# Tuning an antibody against a DUF3791 protein

The target is a DUF3791 domain-containing protein from Eggerthellaceae.

Target sequence: MSEIERRKIDFSVFLLHRLSDRFERPAAHLYRELEPAKVFEGYVIPYYDVLHTLGEEYLVEDVIAYARNRGVML

Starting antibody Fv, numbered sequentially along each chain: VH: EVQLVESGGGLVQPGGSLRLSCAASGFSYKILHVHWVRQSPGKGLEWVARINLIVDITRYADSVKGRFTISADTSKNTAYLQMNSLRAEDTAIYYCSRPDESDGGVMRYWGQGTLVTVSS VL: DIQMTQSPILLSASVGDRVTITCRASQDINNNLAWYQQRTNGSPRLLIYSASSLASGVPSRFSGSRSGTDFTLTISSLQPEDIADYYCQQGWRGPRTFGAGTKVEIK

Predicted complex (target, then binder):
């Protein structure tokens, strides 16, 4: 696994836990809701270079919007 | 290579309206965010607005909420800032800015700016 | 809103000097701090992002560092083309906010 791939995975885990804290839901449960909508594979990972430099508030809001647009009940 | 060009600035009376444009060229990747930032002698650099082109959500500075609208036409590679109910304190040079995928997500590319003067 | 307090307002130095500009955030902004250069009649140019990462195409004499909420831009050996205004900017929370700027000139 390359260094950049590792950073993308670490960022995705970080974001998942921030969402877990925000919604007060277990991270594993959120992942199961987000994975079918390809939130990480379709948004977070492809746009990592931009997203990882955003302030946390903006990052979380953008990701929530992406998920809701794809039918995730948050 | 990469180029951002602002236009639409000018002189306008208080309460008037202007629409600024930001034309982009030379980008080889999908553009996620566009920002507007303004600069004035009194307030220096002030972030104004952002649009996320993937999820179509917008954010505004409190000073412009309800008066300004950021939008984009991806078929024309152009972003816009509709400015309504203009006030003297909106007088500034307005820049558009975009991130670069290789340099992170901050305001990497900037246009030359377009001057907006709000005066009686 | 997060205030960015930048100092000094004006800095006069000789070619070859080490120059240091500071920004203090009014609250924790993690590493979400950028530095910009603006030459007379020019647009802002990104120098440093994420507090310490050098932007593409920026000379290695520029560097950034962080200690808590205090951030520093350093020019290791000032050059004539470095005459400009310098701004810090946070993008961690709320509206993005900028420092008031530091004018750097050659004495």
């Amino acid at each position: 696994m390359s260094e950049i791939e590792r950073r993308k995975i670490d960022f995705s885990v970080f974001l998942l836990h921030r969402l877990s804290d925000r919604f007060e839901r277990p991270a594993a449960h959120l992942y199961r809701e987000l994975e079918p909508a390809k939130v990480f594979e379709g948004y977070v990972i492809p746009y990592y270079d931009v997203l990882h430099t955003l302030g946390e508030e903006y990052l979380v809001e953008d990701v929530i919007a992406y998920a809701r647009n794809r039918g995730v009940m948050l | 290579e990469v180029q951002l060009v602002e236009s639409g600035g000018g002189l306008v009376q208080p309460g008037g309206s202007l629409r600024l444009s930001c034309a982009a060229s030379g980008f080889s990747y999908k553009i996620l965010h566009v920002h507007w930032v303004r600069q004035s002698p009194g307030k220096g650099l002030e972030w104004v607005a952002r649009i996320n082109l993937i999820v179509d959500i917008t954010r505004y500075a409190d000073s412009v909420k309800g008066r300004f609208t950021i939008s984009a036409d991806t078929s024309k590679n152009t972003a816009y800032l509709q400015m309504n109910s203009l006030r003297a304190e909106d007088t500034a040079i307005y820049y558009c800015s975009r991130p670069d995928e290789s340099d992170g997500g901050v305001m990497r590319y900037w246009g030359q700016g377009t001057l907006v003067t709000v005066s009686s | 809103d997060i205030q960015m307090t930048q100092s000094p307002i004006l800095l006069s130095a000789s070619v070859g000097d080490r120059v240091t500009i500071t920004c203090r955030a009014s609250q924790d902004i993690n590493n979400n701090l950028a530095w910009y250069q603006q030459r007379t009649n020019g647009s802002p140019r990104l120098l440093i992002y994420s507090a310490s990462s050098l932007a593409s195409g920026v000379p290695s004499r520029f560097s950034g560092s962080r200690s808590g909420t205090d951030f520093t831009l350093t020019i290791s050996s000032l050059q004539p083309e470095d005459i400009a205004d310098y701004y810090c900017q946070q993008g961690w929370r709320g509206p993005r906010t900028f420092g008031a700027g530091t004018k750097v000139e050659i004495k």

All structures and binding outcomes here are computed estimates, and none has been measured.

## Step 1: heavy-chain N52F, V55F and D103A

What happens with two phenylalanines in CDR-H2 and an alanine in CDR-H3?

Result: The combination is predicted to impair binding. In the starting design, heavy-chain N52 hydrogen-bonds to target Y43 and D62, V55 rests against target A65 and Y66, and D103 has no lasting contact. The variant cannot be placed reliably on the target, so contacts offer no explanation. The starting design remains the current lead.

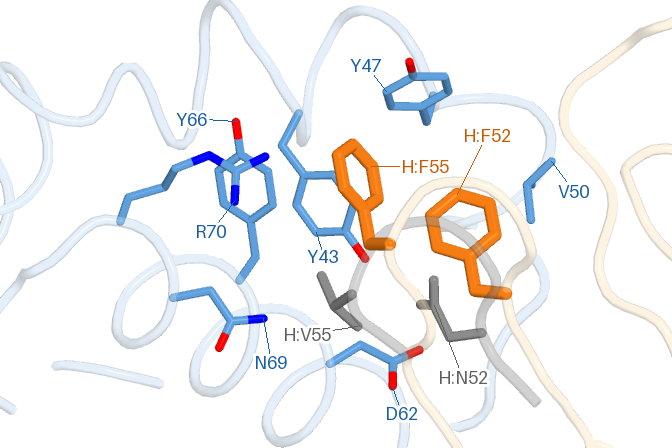
Heavy-chain V55F and N52F near target Y43, D62 and Y66, with old side chains gray, new ones orange and target residues blue. Each close-up shows one of several predicted models, with close polar atoms joined by dashes; the text counts only contacts that most of the models share.

## Step 2: heavy-chain I31R and N52F

How does N52F fare alongside an arginine in CDR-H1?

Result: This pair is favored by the calculation and becomes the current lead. Heavy-chain I31 had no consistent partner, whereas R31 lies against target Y47 and V50 and forms a salt bridge with target D49. Heavy-chain F52 trades the asparagine's hydrogen bonds for contact with target Y47.

Both plausibly suit an aromatic patch with an acidic edge. The pose also shifts, however, and heavy-chain L32 loses target V50 and L51, so the credit is hard to divide.

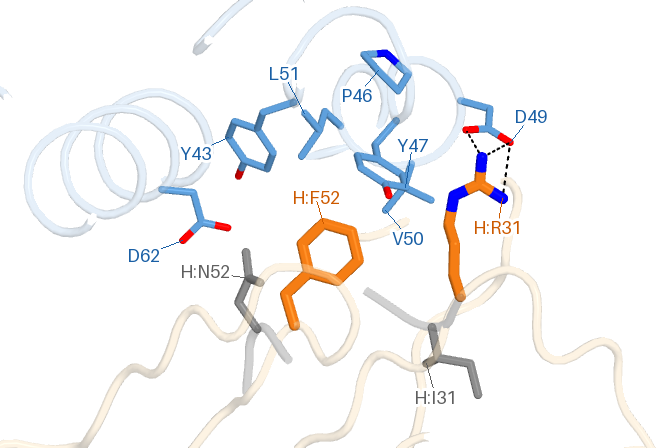
Heavy-chain N52F and I31R beside target Y43, Y47, D49 and V50.

## Step 3: light-chain G94S and R96L

What do a serine and a leucine do in CDR-L3?

Result: A large predicted gain follows, and both replacements join the current lead. Light-chain S94 keeps glycine's backbone hydrogen bond to target E61 and adds one through its hydroxyl. Light-chain L96 touches target Y58 as arginine did, and may suit that ring by sparing the cost of burying a charge. Heavy-chain H33 also gains contact with target L54 and Y58.

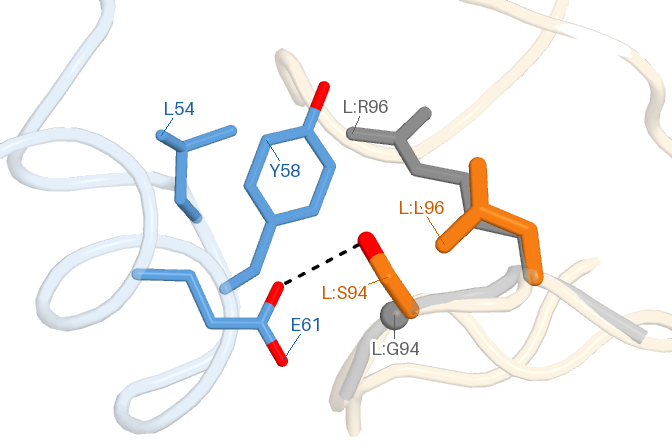
Light-chain G94S and R96L with target L54, Y58 and E61.

## Step 4: heavy-chain L32V and light-chain R93F

How does a shorter side chain in CDR-H1 combine with a ring in CDR-L3?

Result: The variant is less likely to bind, by the model, and is set aside. Heavy-chain V32 no longer reaches target V50. Light-chain F93 still meets target E57 but lacks arginine's complementary charge, and neighboring S94 loses its backbone bond to target E61. Either replacement could be responsible.

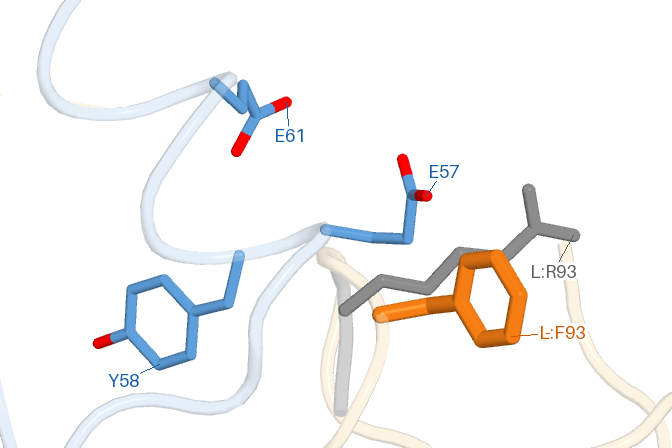
Light-chain R93F near target E57, Y58 and E61.

## Step 5: heavy-chain I54A and S102G

What comes of trimming side chains in CDR-H2 and CDR-H3?

Result: Together they are expected to reduce affinity, so neither is kept. Heavy-chain A54 retains isoleucine's contact with target Y47, and G102, like serine, only grazes target T53. Heavy-chain L32 loses target V50, but new hydrogen bonds to target Y58 appear, leaving no clear explanation. Glycine may make the loop too flexible.

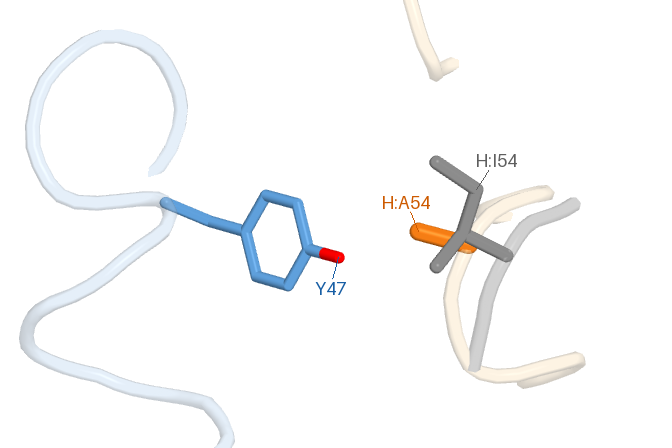
Heavy-chain I54A next to target Y47.

## Step 6: heavy-chain I54A, V55F and E101T

What if I54A comes with a larger neighbor and one less acidic residue?

Result: The trio is predicted to improve binding and is carried forward. Heavy-chain A54 still touches target Y47, while F55 meets the same target tyrosines as valine: Y43, Y47 and Y66. A ring may fill that cluster more fully, with alanine leaving it room.

Heavy-chain T101, like glutamate, only brushes target D49 and T53, but removing a negative charge near D49 could ease repulsion. Heavy-chain H35 also gains a hydrogen bond to target Y58.

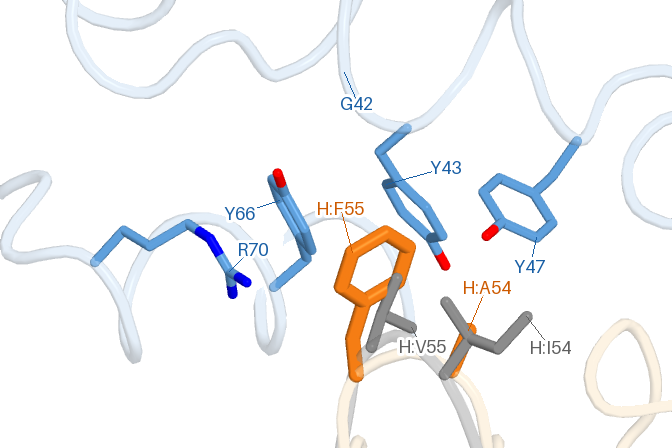
Heavy-chain V55F and I54A among target Y43, Y47 and Y66.

## Step 7: heavy-chain D100L and S102G

How does CDR-H3 respond to a leucine and a glycine?

Result: The calculation strongly disfavors the pair, and the current lead stands. Heavy-chain D100 had no regular target partner and S102 only skimmed target T53, yet the variant has no dependable binding pose. These residues may help shape the loop, though contacts cannot show that.

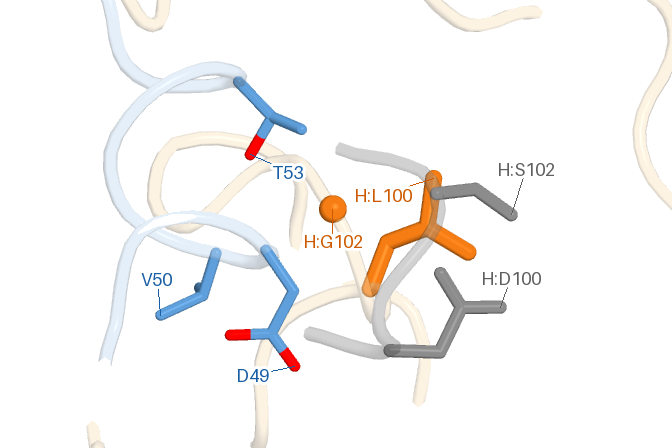
Heavy-chain S102G and D100L, overlaid on the earlier design's pose, near target D49, V50 and T53.

## Step 8: heavy-chain Y29S and light-chain S94R

What follows from shrinking a CDR-H1 residue and placing arginine near an acidic target residue?

Result: This is a large predicted loss, and both are dropped. Light-chain S94 had bonded to target E61 through backbone and side chain, while heavy-chain Y29 made no persistent contact. The model finds no trustworthy arrangement for the variant. Arginine may be too bulky here despite its charge, or the lost tyrosine may have supported CDR-H1.

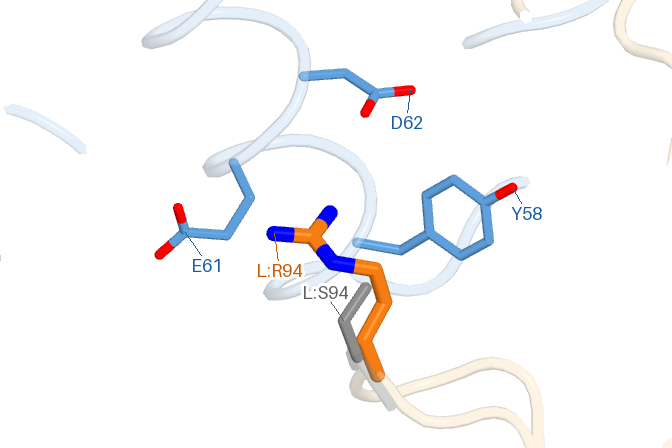
Light-chain S94R with target Y58, E61 and D62.

## Step 9: heavy-chain F55L, light-chain G91K and S94D

What about leucine in CDR-H2 with opposite charges in CDR-L3?

Result: Affinity is expected to fall sharply, so the current lead is unchanged. Heavy-chain L55 keeps phenylalanine's tyrosine partners. Light-chain K91 hydrogen-bonds to the target T53 backbone, where glycine only skirted target G55 and Y58.

Light-chain D94, however, gives up serine's bonds to target E61, and heavy-chain R50 loses its salt bridge to that residue. Repulsion between aspartate and glutamate is a plausible cause.

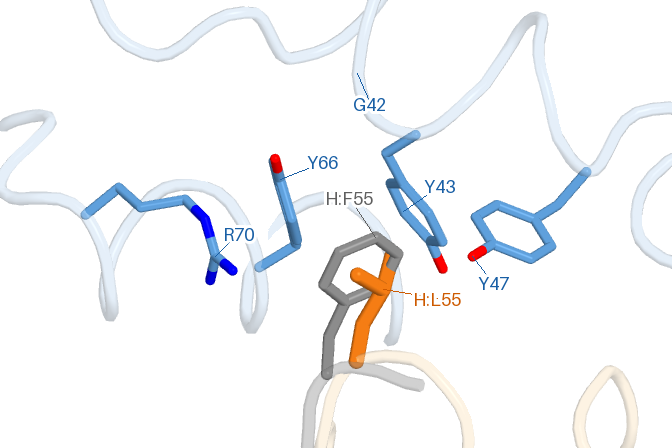
Heavy-chain F55L among target Y43, Y47 and Y66.

## Step 10: heavy-chain R31K and H33Y

How do lysine and tyrosine compare with arginine and histidine in CDR-H1?

Result: Predicted binding is about the same, and neither is adopted here. Heavy-chain Y33 keeps histidine's contacts with target L54 and Y58 and its hydrogen bond to D62, and also settles against target V50 and D62. Heavy-chain K31 merely grazes target Y47, losing arginine's bond to the target P46 backbone and salt bridge with D49. The two effects may cancel.

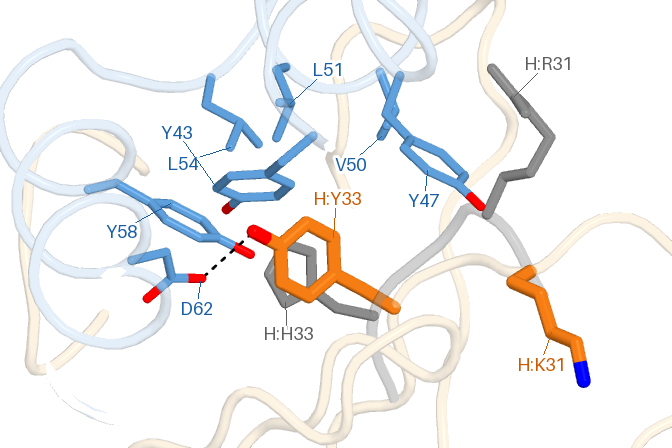
Heavy-chain H33Y and R31K near target Y47, V50, L54, Y58 and D62.

## Step 11: heavy-chain H33Y, P99Q and R108G

How does H33Y fare with two CDR-H3 replacements?

Result: This set is expected to enhance affinity and becomes the current lead. Heavy-chain Y33 again spreads across target V50, L54, Y58 and D62. Unlike proline, heavy-chain Q99 reaches target Y58, resting against it and forming a hydrogen bond. Heavy-chain position 108 has no stable contact before or after.

Heavy-chain T101 now meets target D49 and V50, and light-chain G91 bonds backbone to backbone with target G55, although heavy-chain R31 loses its salt bridge. Fuller enclosure of target Y58 may underlie the gain.

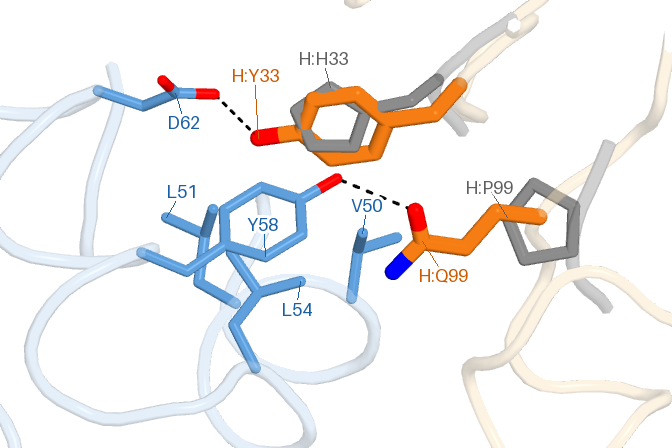
Heavy-chain H33Y and P99Q around target V50, L54, Y58 and D62.

## Step 12: heavy-chain D103A and light-chain R93S

What happens when each CDR3 gives up a charge?

Result: The pair is predicted to impair binding severely and is not kept. Light-chain S93 still touches target E57 but cannot form arginine's salt bridge. Heavy-chain position 103 stays out of regular contact, yet Q99 loses target Y58 and T101 loses target D49. This suggests that D103 helps hold CDR-H3 in shape.

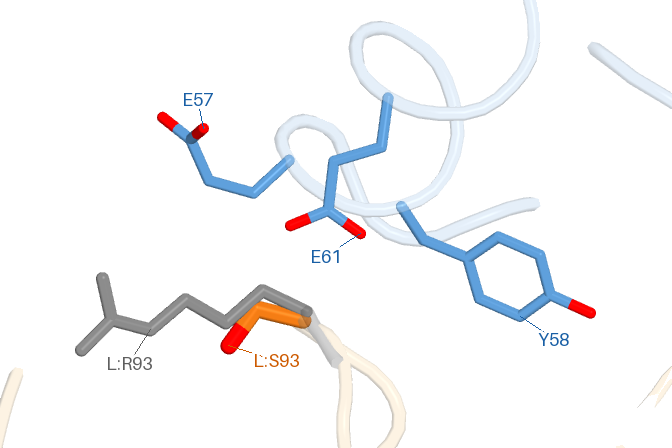
Light-chain R93S near target E57, Y58 and E61.

## Step 13: heavy-chain D100L and light-chain G91S

How does D100L behave with a serine in CDR-L3?

Result: The variant is far less likely to bind, by the model, and is discarded. Light-chain G91 had bonded to the target G55 backbone, while heavy-chain D100 had no steady partner. As in step 7, no convincing pose emerges. The shared D100L is suspect, though serine might also disturb the close backbone approach.

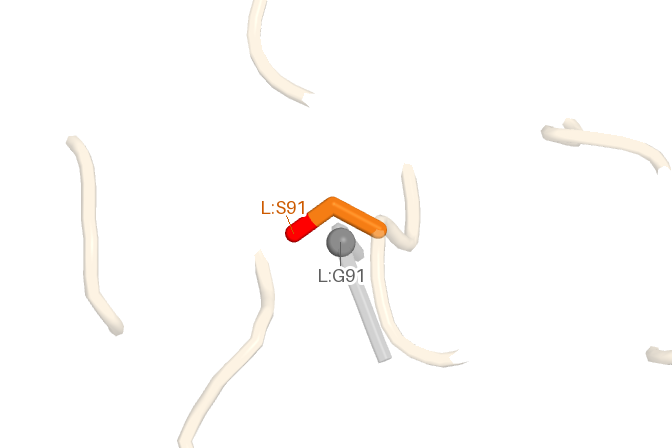
Light-chain G91S, with no target residue close enough to draw.

## Step 14: heavy-chain D56S and light-chain R93S

What does R93S do beside a serine in CDR-H2?

Result: The calculation sees essentially no change, and the current lead stays. Heavy-chain position 56 makes no sustained contact either way. Light-chain S93 again touches target E57 without a salt bridge. That bridge may be dispensable, or D56S may compensate by removing negative charge opposite an acidic target.

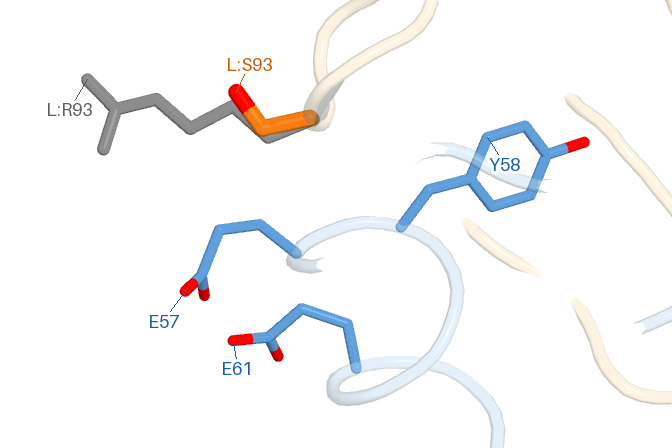
Light-chain R93S beside target E57, Y58 and E61.

## Step 15: heavy-chain T58I and light-chain R93S

And what if R93S is paired with an isoleucine in CDR-H2?

Result: A predicted loss leaves the current lead in place. Neither threonine nor isoleucine at heavy-chain 58 engages the target consistently. Light-chain S93 forfeits the salt bridge to target E57, while heavy-chain R31 regains one with target D49. Contacts do not explain the difference from step 14.

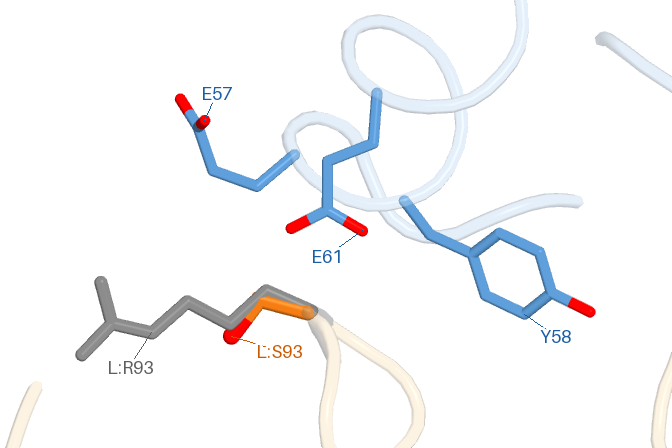
Light-chain R93S with target E57, Y58 and E61.

## Step 16: heavy-chain F52Q and light-chain R93S

How does R93S combine with a polar amide at heavy-chain 52?

Result: This pair is heavily disfavored by the calculation and is not adopted. Heavy-chain F52 had nestled against target Y43, Y47 and V50, whereas Q52 keeps only Y43, adding a hydrogen bond to it. Heavy-chain R31 loses target P46 and Y47, and R50 loses its salt bridge to target E61. Light-chain S93 again lacks the bridge to target E57. Given step 14, losing the ring is the likelier cause.

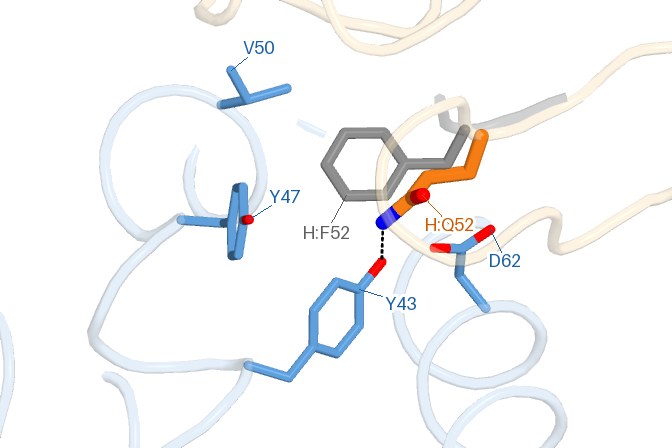
Heavy-chain F52Q near target Y43, Y47, V50 and D62.

## The final design

The best design comes from step 11 and is predicted to bind far better than the start, with a confidently modelled interface. It carries heavy-chain I31R, H33Y, N52F, I54A, V55F, P99Q, E101T and R108G, plus light-chain G94S and R96L.

Final sequence: VH: EVQLVESGGGLVQPGGSLRLSCAASGFSYKRLYVHWVRQSPGKGLEWVARIFLAFDITRYADSVKGRFTISADTSKNTAYLQMNSLRAEDTAIYYCSRQDTSDGGVMGYWGQGTLVTVSS VL: DIQMTQSPILLSASVGDRVTITCRASQDINNNLAWYQQRTNGSPRLLIYSASSLASGVPSRFSGSRSGTDFTLTISSLQPEDIADYYCQQGWRSPLTFGAGTKVEIK

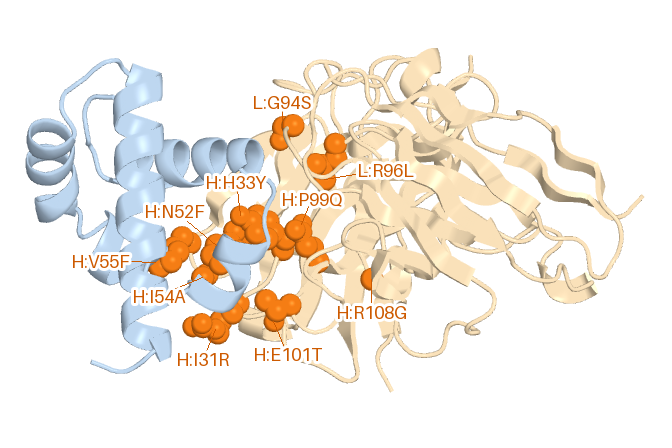
The whole final complex, target pale blue and binder pale orange, with side chains that differ from the start as orange spheres.

## What this target wants from a binder

The predictions favor aromatic side chains at heavy-chain 52 and 55 against the patch formed by target Y43, Y47, V50 and Y66, with heavy-chain R31 and I57 alongside. They also favor surrounding target Y58 with tyrosine at heavy-chain 33, glutamine at heavy-chain 99 and leucine at light-chain 96.

The target's acidic residues are matched by positive charges and hydrogen-bond donors: heavy-chain R50 and R59 and light-chain S94 for E61, and heavy-chain R50 and Y33 for D62. Light-chain G91 and W92 hold the stretch from target G55 to Y58, partly through backbone bonds, while the light-chain R93 salt bridge looks less essential.

The calculations argue against a charged residue at light-chain 94, a polar amide at heavy-chain 52 and a side chain at light-chain 91. They also caution against replacing heavy-chain D100, S102 or D103, despite their scant target contact. Every replacement came with others, so these preferences remain inferences from combinations.